# Nanobody replacements against a DUF3426 domain-containing protein

The target is a DUF3426 domain-containing protein from unclassified Chloroflexota, or possibly one domain of it.

Target sequence: MQVFGQRSHHEPDLKYFVLPPYEIPDLIVTGGVVVENRGNAPANNVKIVLEYDDADAIKIHHLQVVSDVEYILRGGGERQSFATLRVRRLEPGKRLVIYYSGPRPIQPRVVVTNYEGAT

The site lies mostly on strands, where the target's hydrophobic Val49, Phe82, Ala83 and Val111 sit among charged Lys47, Glu51, Arg74, Arg86 and Arg109. Loop residues, including Asp53, Arg79 and Gln80, and the helical Asp54 extend it.

Starting nanobody: QVQLQESGGGLVQAGGSLRLSCAASGRTDDVVKMGWFRQAPGTEREFVAAISVEFGRTYYADSVKGRFTISIDKAKNTVYLQMNSLKPEDTAVYYCAAKGVDSPGNKYDYWGQGTQVTVSS

Numbering is sequential along each chain and follows no antibody scheme. All structures and outcomes here are computed predictions, untested by experiment. Each candidate is built on, and compared with, the best design so far, called the working design.

## Glu54Asp

Following Glu54Asp, the binder is predicted to bind the target more strongly. In CDR2, either acid forms a salt bridge with target Lys47 and rests against target Val49. Binder Asp29 loses its backbone hydrogen bond to Lys47, and binder Phe55 loses touch with target Leu50. The shorter side chain may hold the same charge pair with less freedom to give up, though the contacts do not explain the gain. Asp54 is carried forward.

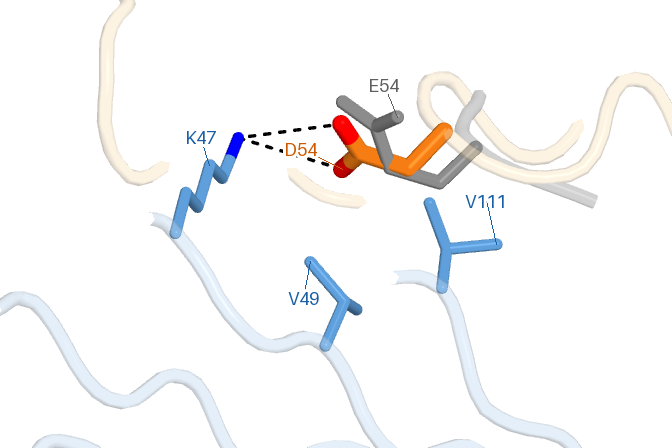
Glu54Asp, with the old side chain in gray, the new one in orange, and target Lys47, Val49 and Val111 in blue. These views use one predicted model apiece and draw its polar contacts as dashes; the text follows the consensus of the predictions, so the two can differ.

## Arg57Lys + Lys99Ala + Val101Thr

It would seem that Arg57Lys + Lys99Ala + Val101Thr leaves predicted affinity far lower. In CDR2, lysine stays against the like-charged target Arg109, as arginine does. In CDR3, Ala99 gives up contact with target Phe82, while Thr101 keeps valine's partners and adds a hydrogen bond to target Thr84. Binder Asp30 also loses its salt bridge to target Arg86. Poorer nonpolar cover of Phe82 may outweigh the added hydrogen bonding, but no replacement is isolated.

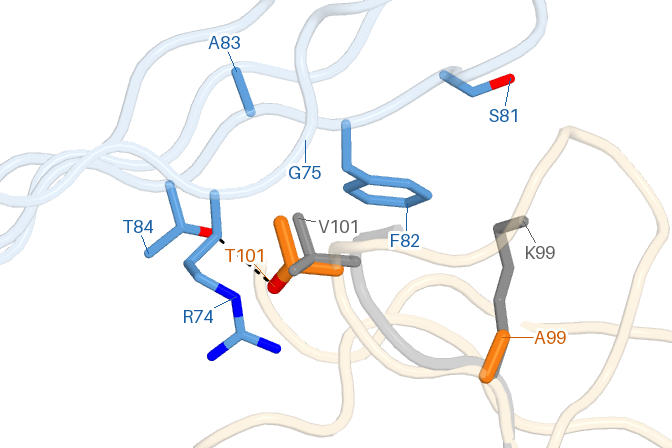
Val101Thr and Lys99Ala beside target Arg74, Phe82, Ala83 and Thr84.

## Lys99Arg

In the presence of Lys99Arg, modelled binding appears essentially unaffected. Lysine lies against target Phe82, whereas arginine forms a salt bridge with target Asp54. The two interactions may be of similar worth, and the working design keeps Lys99.

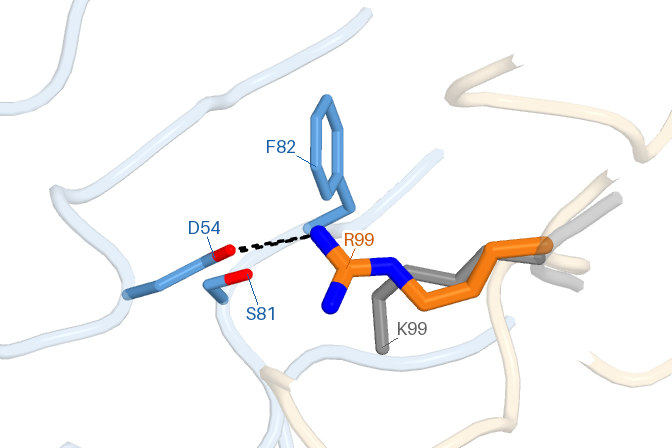
Lys99Arg with target Asp54, Ser81 and Phe82.

## Asp29Phe + Arg57Asn + Gly105Lys

If the binder undergoes Asp29Phe + Arg57Asn + Gly105Lys, its complex is expected to form less readily. In CDR1, Phe29 touches target Lys47 and Arg86, and its backbone hydrogen bond moves from Arg86 to Lys47. Binder Asn57 hydrogen-bonds to target Arg109, and Lys105 preserves the CDR3 backbone link to target Arg79. Binder Asp30 gains other contacts but loses its bridge to Arg86, while binder Ser52 and Tyr59 release target Phe82 and Glu51, respectively. These scattered losses may outweigh the gains.

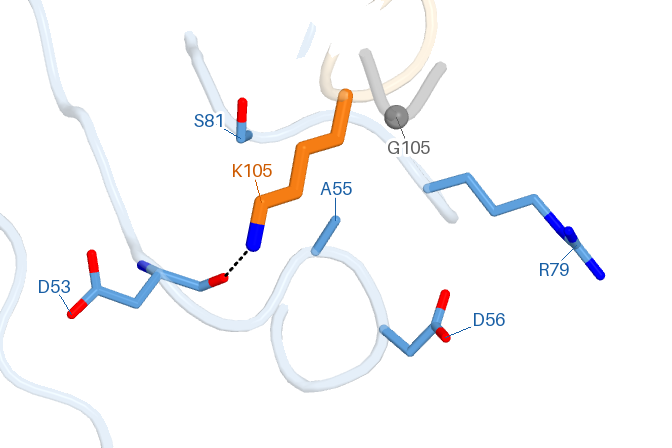
Gly105Lys near target Asp53, Asp56, Arg79 and Ser81.

## Val101Met

The predicted effect of Val101Met is highly unfavorable for binding. This CDR3 valine nestles against target Arg74, Phe82 and Ala83, and with methionine the binder has no reliable placement. A compact, branched side chain probably suits this spot better than a long, flexible one, even when both are hydrophobic.

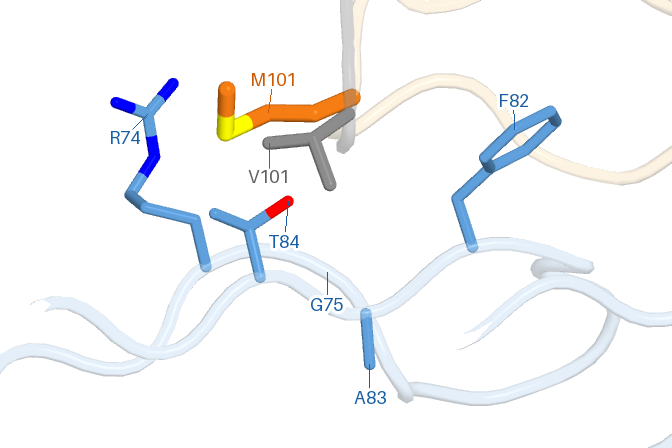
Val101Met with target Arg74, Phe82 and Ala83.

## Asp30Tyr + Arg57Ser + Asp102Phe

Against the target, the Asp30Tyr + Arg57Ser + Asp102Phe candidate is predicted to perform far worse than the working design. Beforehand, binder Asp30 pairs with target Arg74 and Arg86, binder Asp102 also pairs with Arg74, and binder Arg57 touches target Arg109. The new arrangement is too uncertain to assign contacts. Removing both acids near Arg74 is a plausible cost, although the serine or the added ring bulk could also matter.

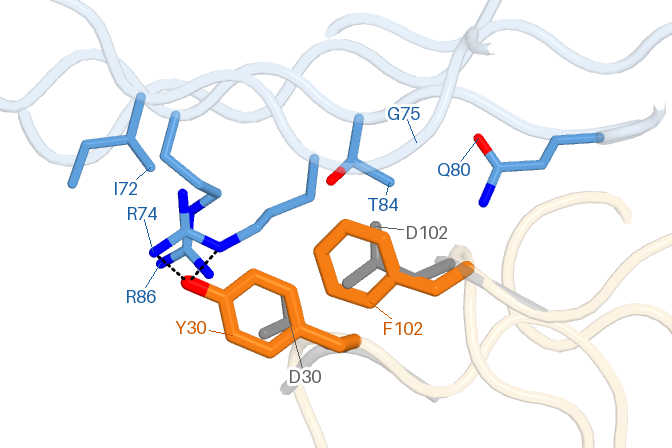
Asp102Phe and Asp30Tyr near target Arg74, Gln80 and Arg86.

## Asp102Lys

Following Asp102Lys, the binder is predicted to bind about as strongly as before. This CDR3 charge reversal removes a salt bridge to target Arg74 and a hydrogen bond to the backbone of target Gly75. The residue's own backbone still bonds to target Gln80, and the acid seems to bring little net benefit. Lysine is not carried forward.

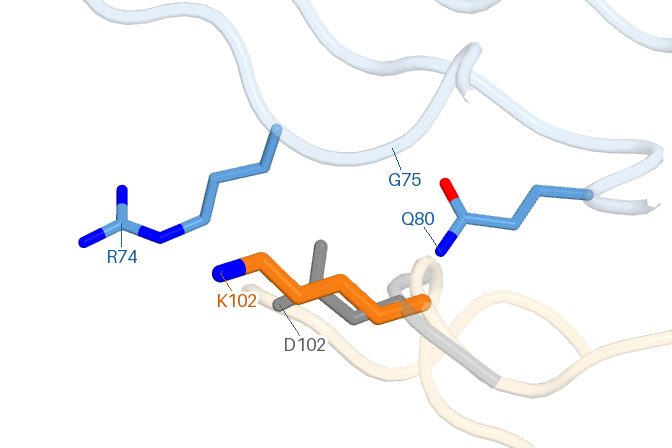
Asp102Lys with target Arg74, Gly75 and Gln80.

## Val32Trp

It would seem that Val32Trp leaves computed affinity lower. In CDR1, tryptophan keeps valine's contact with target Phe82 and also reaches target Glu51. CDR3 gains contacts with target Gln80 and Asp54, but binder Asp29 and Asp30 lose their bonds to target Arg86, and binder Ser52 leaves Phe82. The large ring may shift its neighbors away from useful partners.

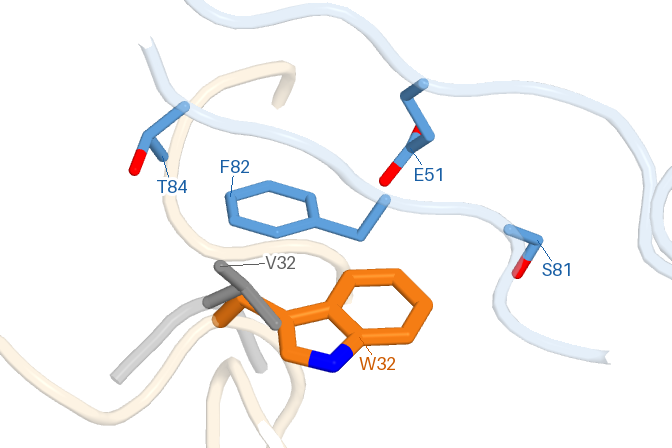
Val32Trp beside target Glu51, Ser81, Phe82 and Thr84.

## Asp102Gly

In the presence of Asp102Gly, predicted binding appears about the same. As with lysine, the links to target Arg74 and Gly75 vanish while the backbone bond to target Gln80 survives. Since glycine has no side chain, this strengthens the inference that the acid is dispensable here. The working design is unchanged.

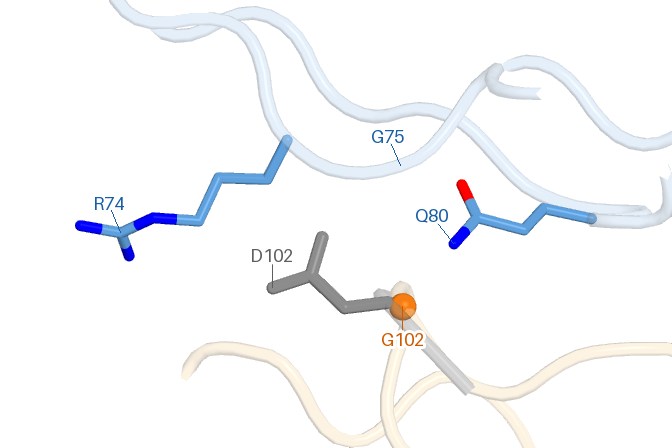
Asp102Gly with target Arg74, Gly75 and Gln80.

## Phe55Val + Asp102Trp + Asn106Arg

If the binder undergoes Phe55Val + Asp102Trp + Asn106Arg, its complex is expected to form more readily. In CDR2, Val55 still touches target Arg109 and Val111 but lacks phenylalanine's reach to Val49, Glu51, Phe82 and Val110. Binder Trp102 lies against target Arg74, possibly in a cation–π interaction, and keeps the backbone bond to target Gln80. Binder Arg106 forms a salt bridge with target Asp54, where asparagine has no lasting partner.

Elsewhere, binder Lys33 meets target Phe82, and binder Ser52 hydrogen-bonds to target Glu51. The new charge pair is an attractive explanation, but the credit cannot be divided. All three replacements enter the working design.

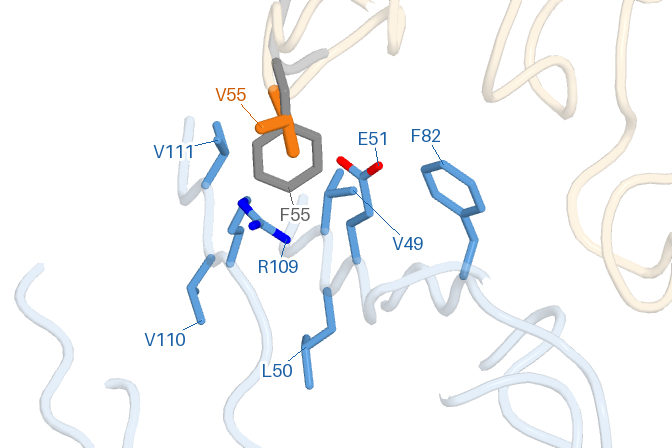
Phe55Val among target Val49, Glu51, Phe82, Arg109 and Val111.

## Asp54Glu + Lys99Arg + Lys107Arg

The computed effect of Asp54Glu + Lys99Arg + Lys107Arg is strongly unfavorable for binding. Binder Glu54 retains target Lys47 and Val49, and CDR3 position 107 has no persistent contact before or after. Binder Arg99 leaves target Phe82 for target Asp54 and Ser81, while binder Arg106 loses its hold on that same aspartate. Lys99Arg, neutral earlier, may now set two arginines competing for one acid. The return to glutamate, already less favored at binder position 54, may add to the cost.

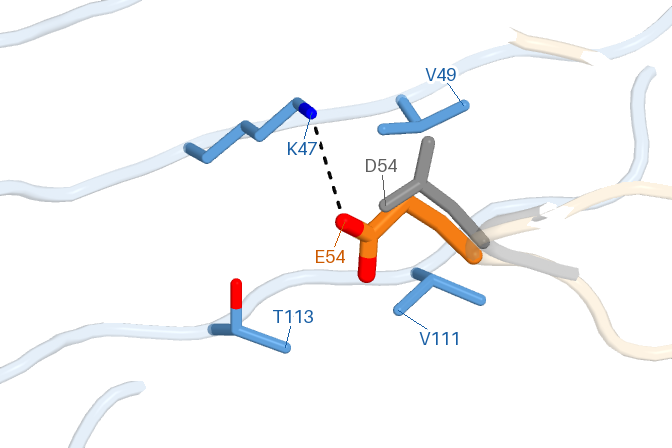
Asp54Glu with target Lys47, Val49, Val111 and Thr113.

## Ser52Gln + Arg57His + Val101Lys

Against the target, the Ser52Gln + Arg57His + Val101Lys candidate is predicted to fare far worse than the working design. There, binder Ser52 engages target Glu51 and Phe82, binder Arg57 bridges to target Asp53, and binder Val101 sits against target Arg74, Phe82 and Ala83. No dependable complex emerges for the candidate. A long, positive lysine beside Arg74 is a likely liability, consistent with the methionine result, but the CDR2 replacements may contribute.

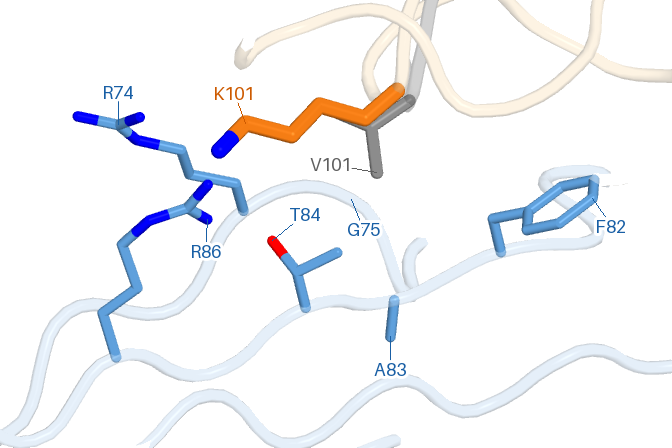
Val101Lys, overlaid on the working design's pose, near target Arg74, Phe82 and Ala83.

## Asp29Asn + Asp54Arg + Pro104Gly

Following Asp29Asn + Asp54Arg + Pro104Gly, the binder is predicted to bind much more weakly. In the working design, the backbone of Asp29 bonds to target Arg86, binder Asp54 pairs with target Lys47, and Pro104 in CDR3 only grazes target Arg79. The candidate cannot be placed with any certainty. Arginine could repel Lys47, and glycine could loosen CDR3, but neither effect is tested alone.

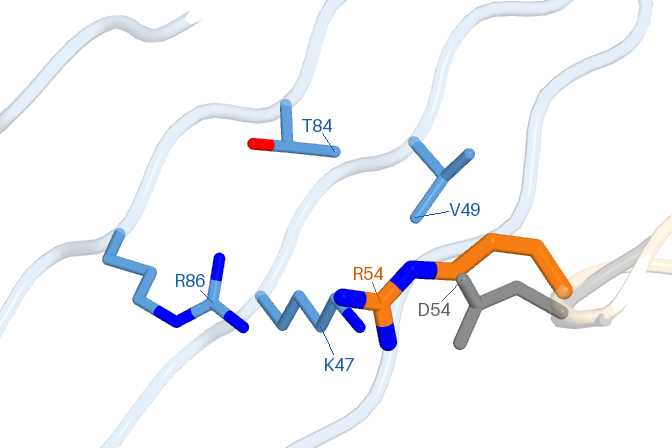
Asp54Arg, overlaid on the working design's pose, near target Lys47, Val49 and Arg86.

## Asp54Gly + Val55Arg + Arg106Ser

It would seem that Asp54Gly + Val55Arg + Arg106Ser leaves modelled affinity far lower. Glycine and serine remove the binder charges that pair with target Lys47 and target Asp54, respectively, while arginine replaces a valine touching target Arg109 and Val111. The binding geometry is unresolved, so lost salt bridges and repulsion from Arg109 remain inferences.

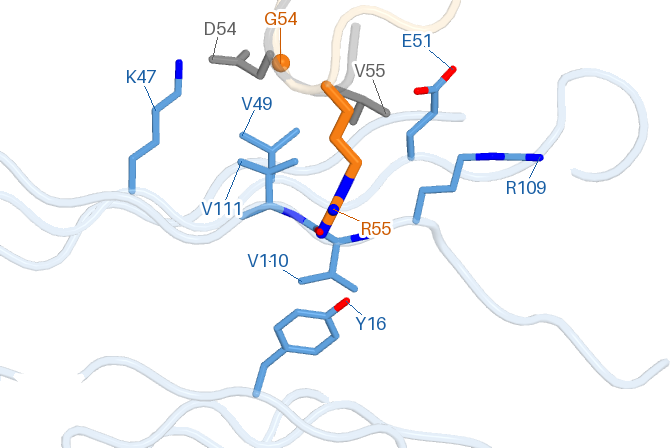
Val55Arg and Asp54Gly, overlaid on the working design's pose, near target Lys47, Val49, Arg109 and Val111.

## Val32Thr

In the presence of Val32Thr, predicted binding appears greatly diminished. Threonine resembles valine in shape and still touches target Phe82, although binder Val101 loses contact with target Ala83. So small a change in contacts hardly explains so large a drop. A hydroxyl may be costly to bury beside the aromatic ring.

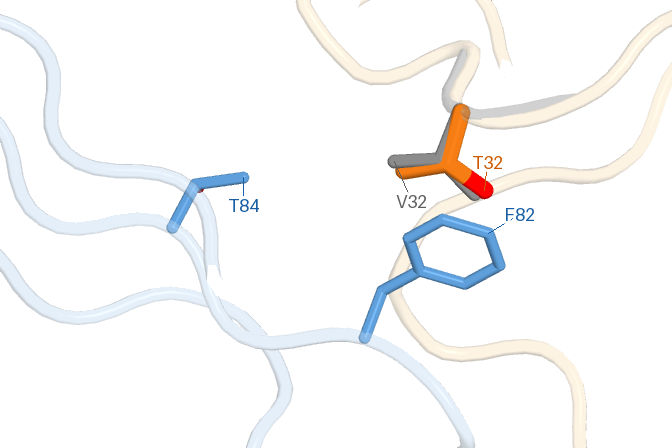
Val32Thr with target Phe82 and Thr84.

## Val32Leu

If the binder undergoes Val32Leu, its complex is expected to form far less readily. Valine rests against target Phe82, whereas the leucine candidate yields no trustworthy arrangement. Together with tryptophan and threonine, this suggests that the position needs both valine's compact shape and its nonpolar surface.

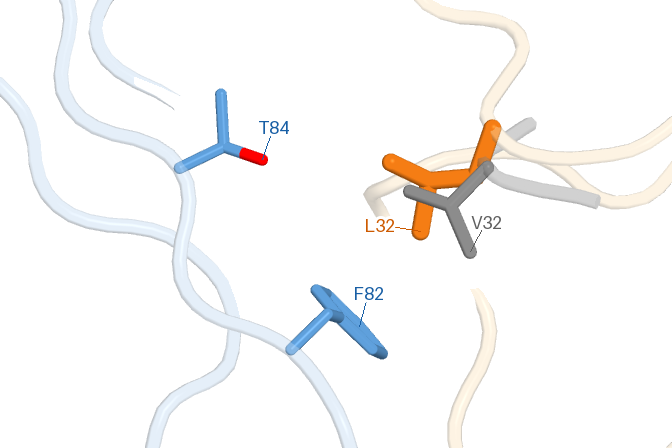
Val32Leu with target Phe82 and Thr84.

## Glu54Asp + Phe55Val + Asp102Trp + Asn106Arg

The best design overall carries these four replacements. It is predicted to bind far better than the starting nanobody, with moderate confidence in the modelled interface.

Final sequence: QVQLQESGGGLVQAGGSLRLSCAASGRTDDVVKMGWFRQAPGTEREFVAAISVDVGRTYYADSVKGRFTISIDKAKNTVYLQMNSLKPEDTAVYYCAAKGVWSPGRKYDYWGQGTQVTVSS

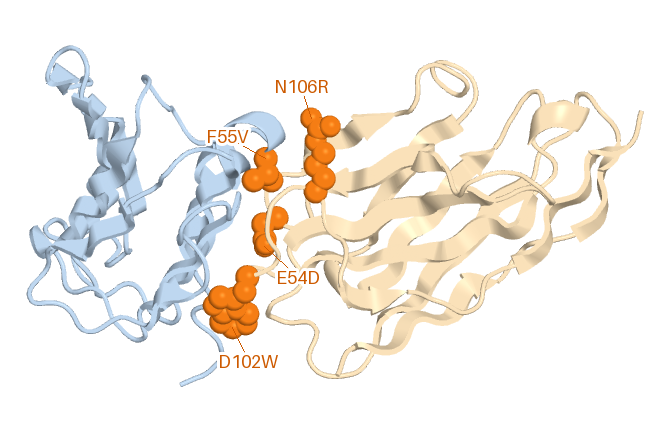
The whole final complex, with the target in pale blue, the binder in pale orange, and side chains that differ from the start as orange spheres.

The predictions favor compact, nonpolar side chains around target Phe82, specifically valines at binder positions 32 and 101. Binder Lys33, Ser52 and Lys99 also touch this ring. Around it, the favored design matches charges: binder Asp54 with target Lys47, binder Asp30 with target Arg74, and binder Arg106 with target Asp54. Position 102 accepts very different side chains while its backbone bonds to target Gln80, and binder Val55, Trp102 and Arg106 are supported as an improvement only together.

The predictions argue against larger side chains at binder positions 32 and 101, a hydroxyl at 32, and a longer acid at 54. Less directly, since the evidence comes from combined replacements, they disfavor removing or reversing the paired charges, or placing an arginine at 99 where it can compete with Arg106.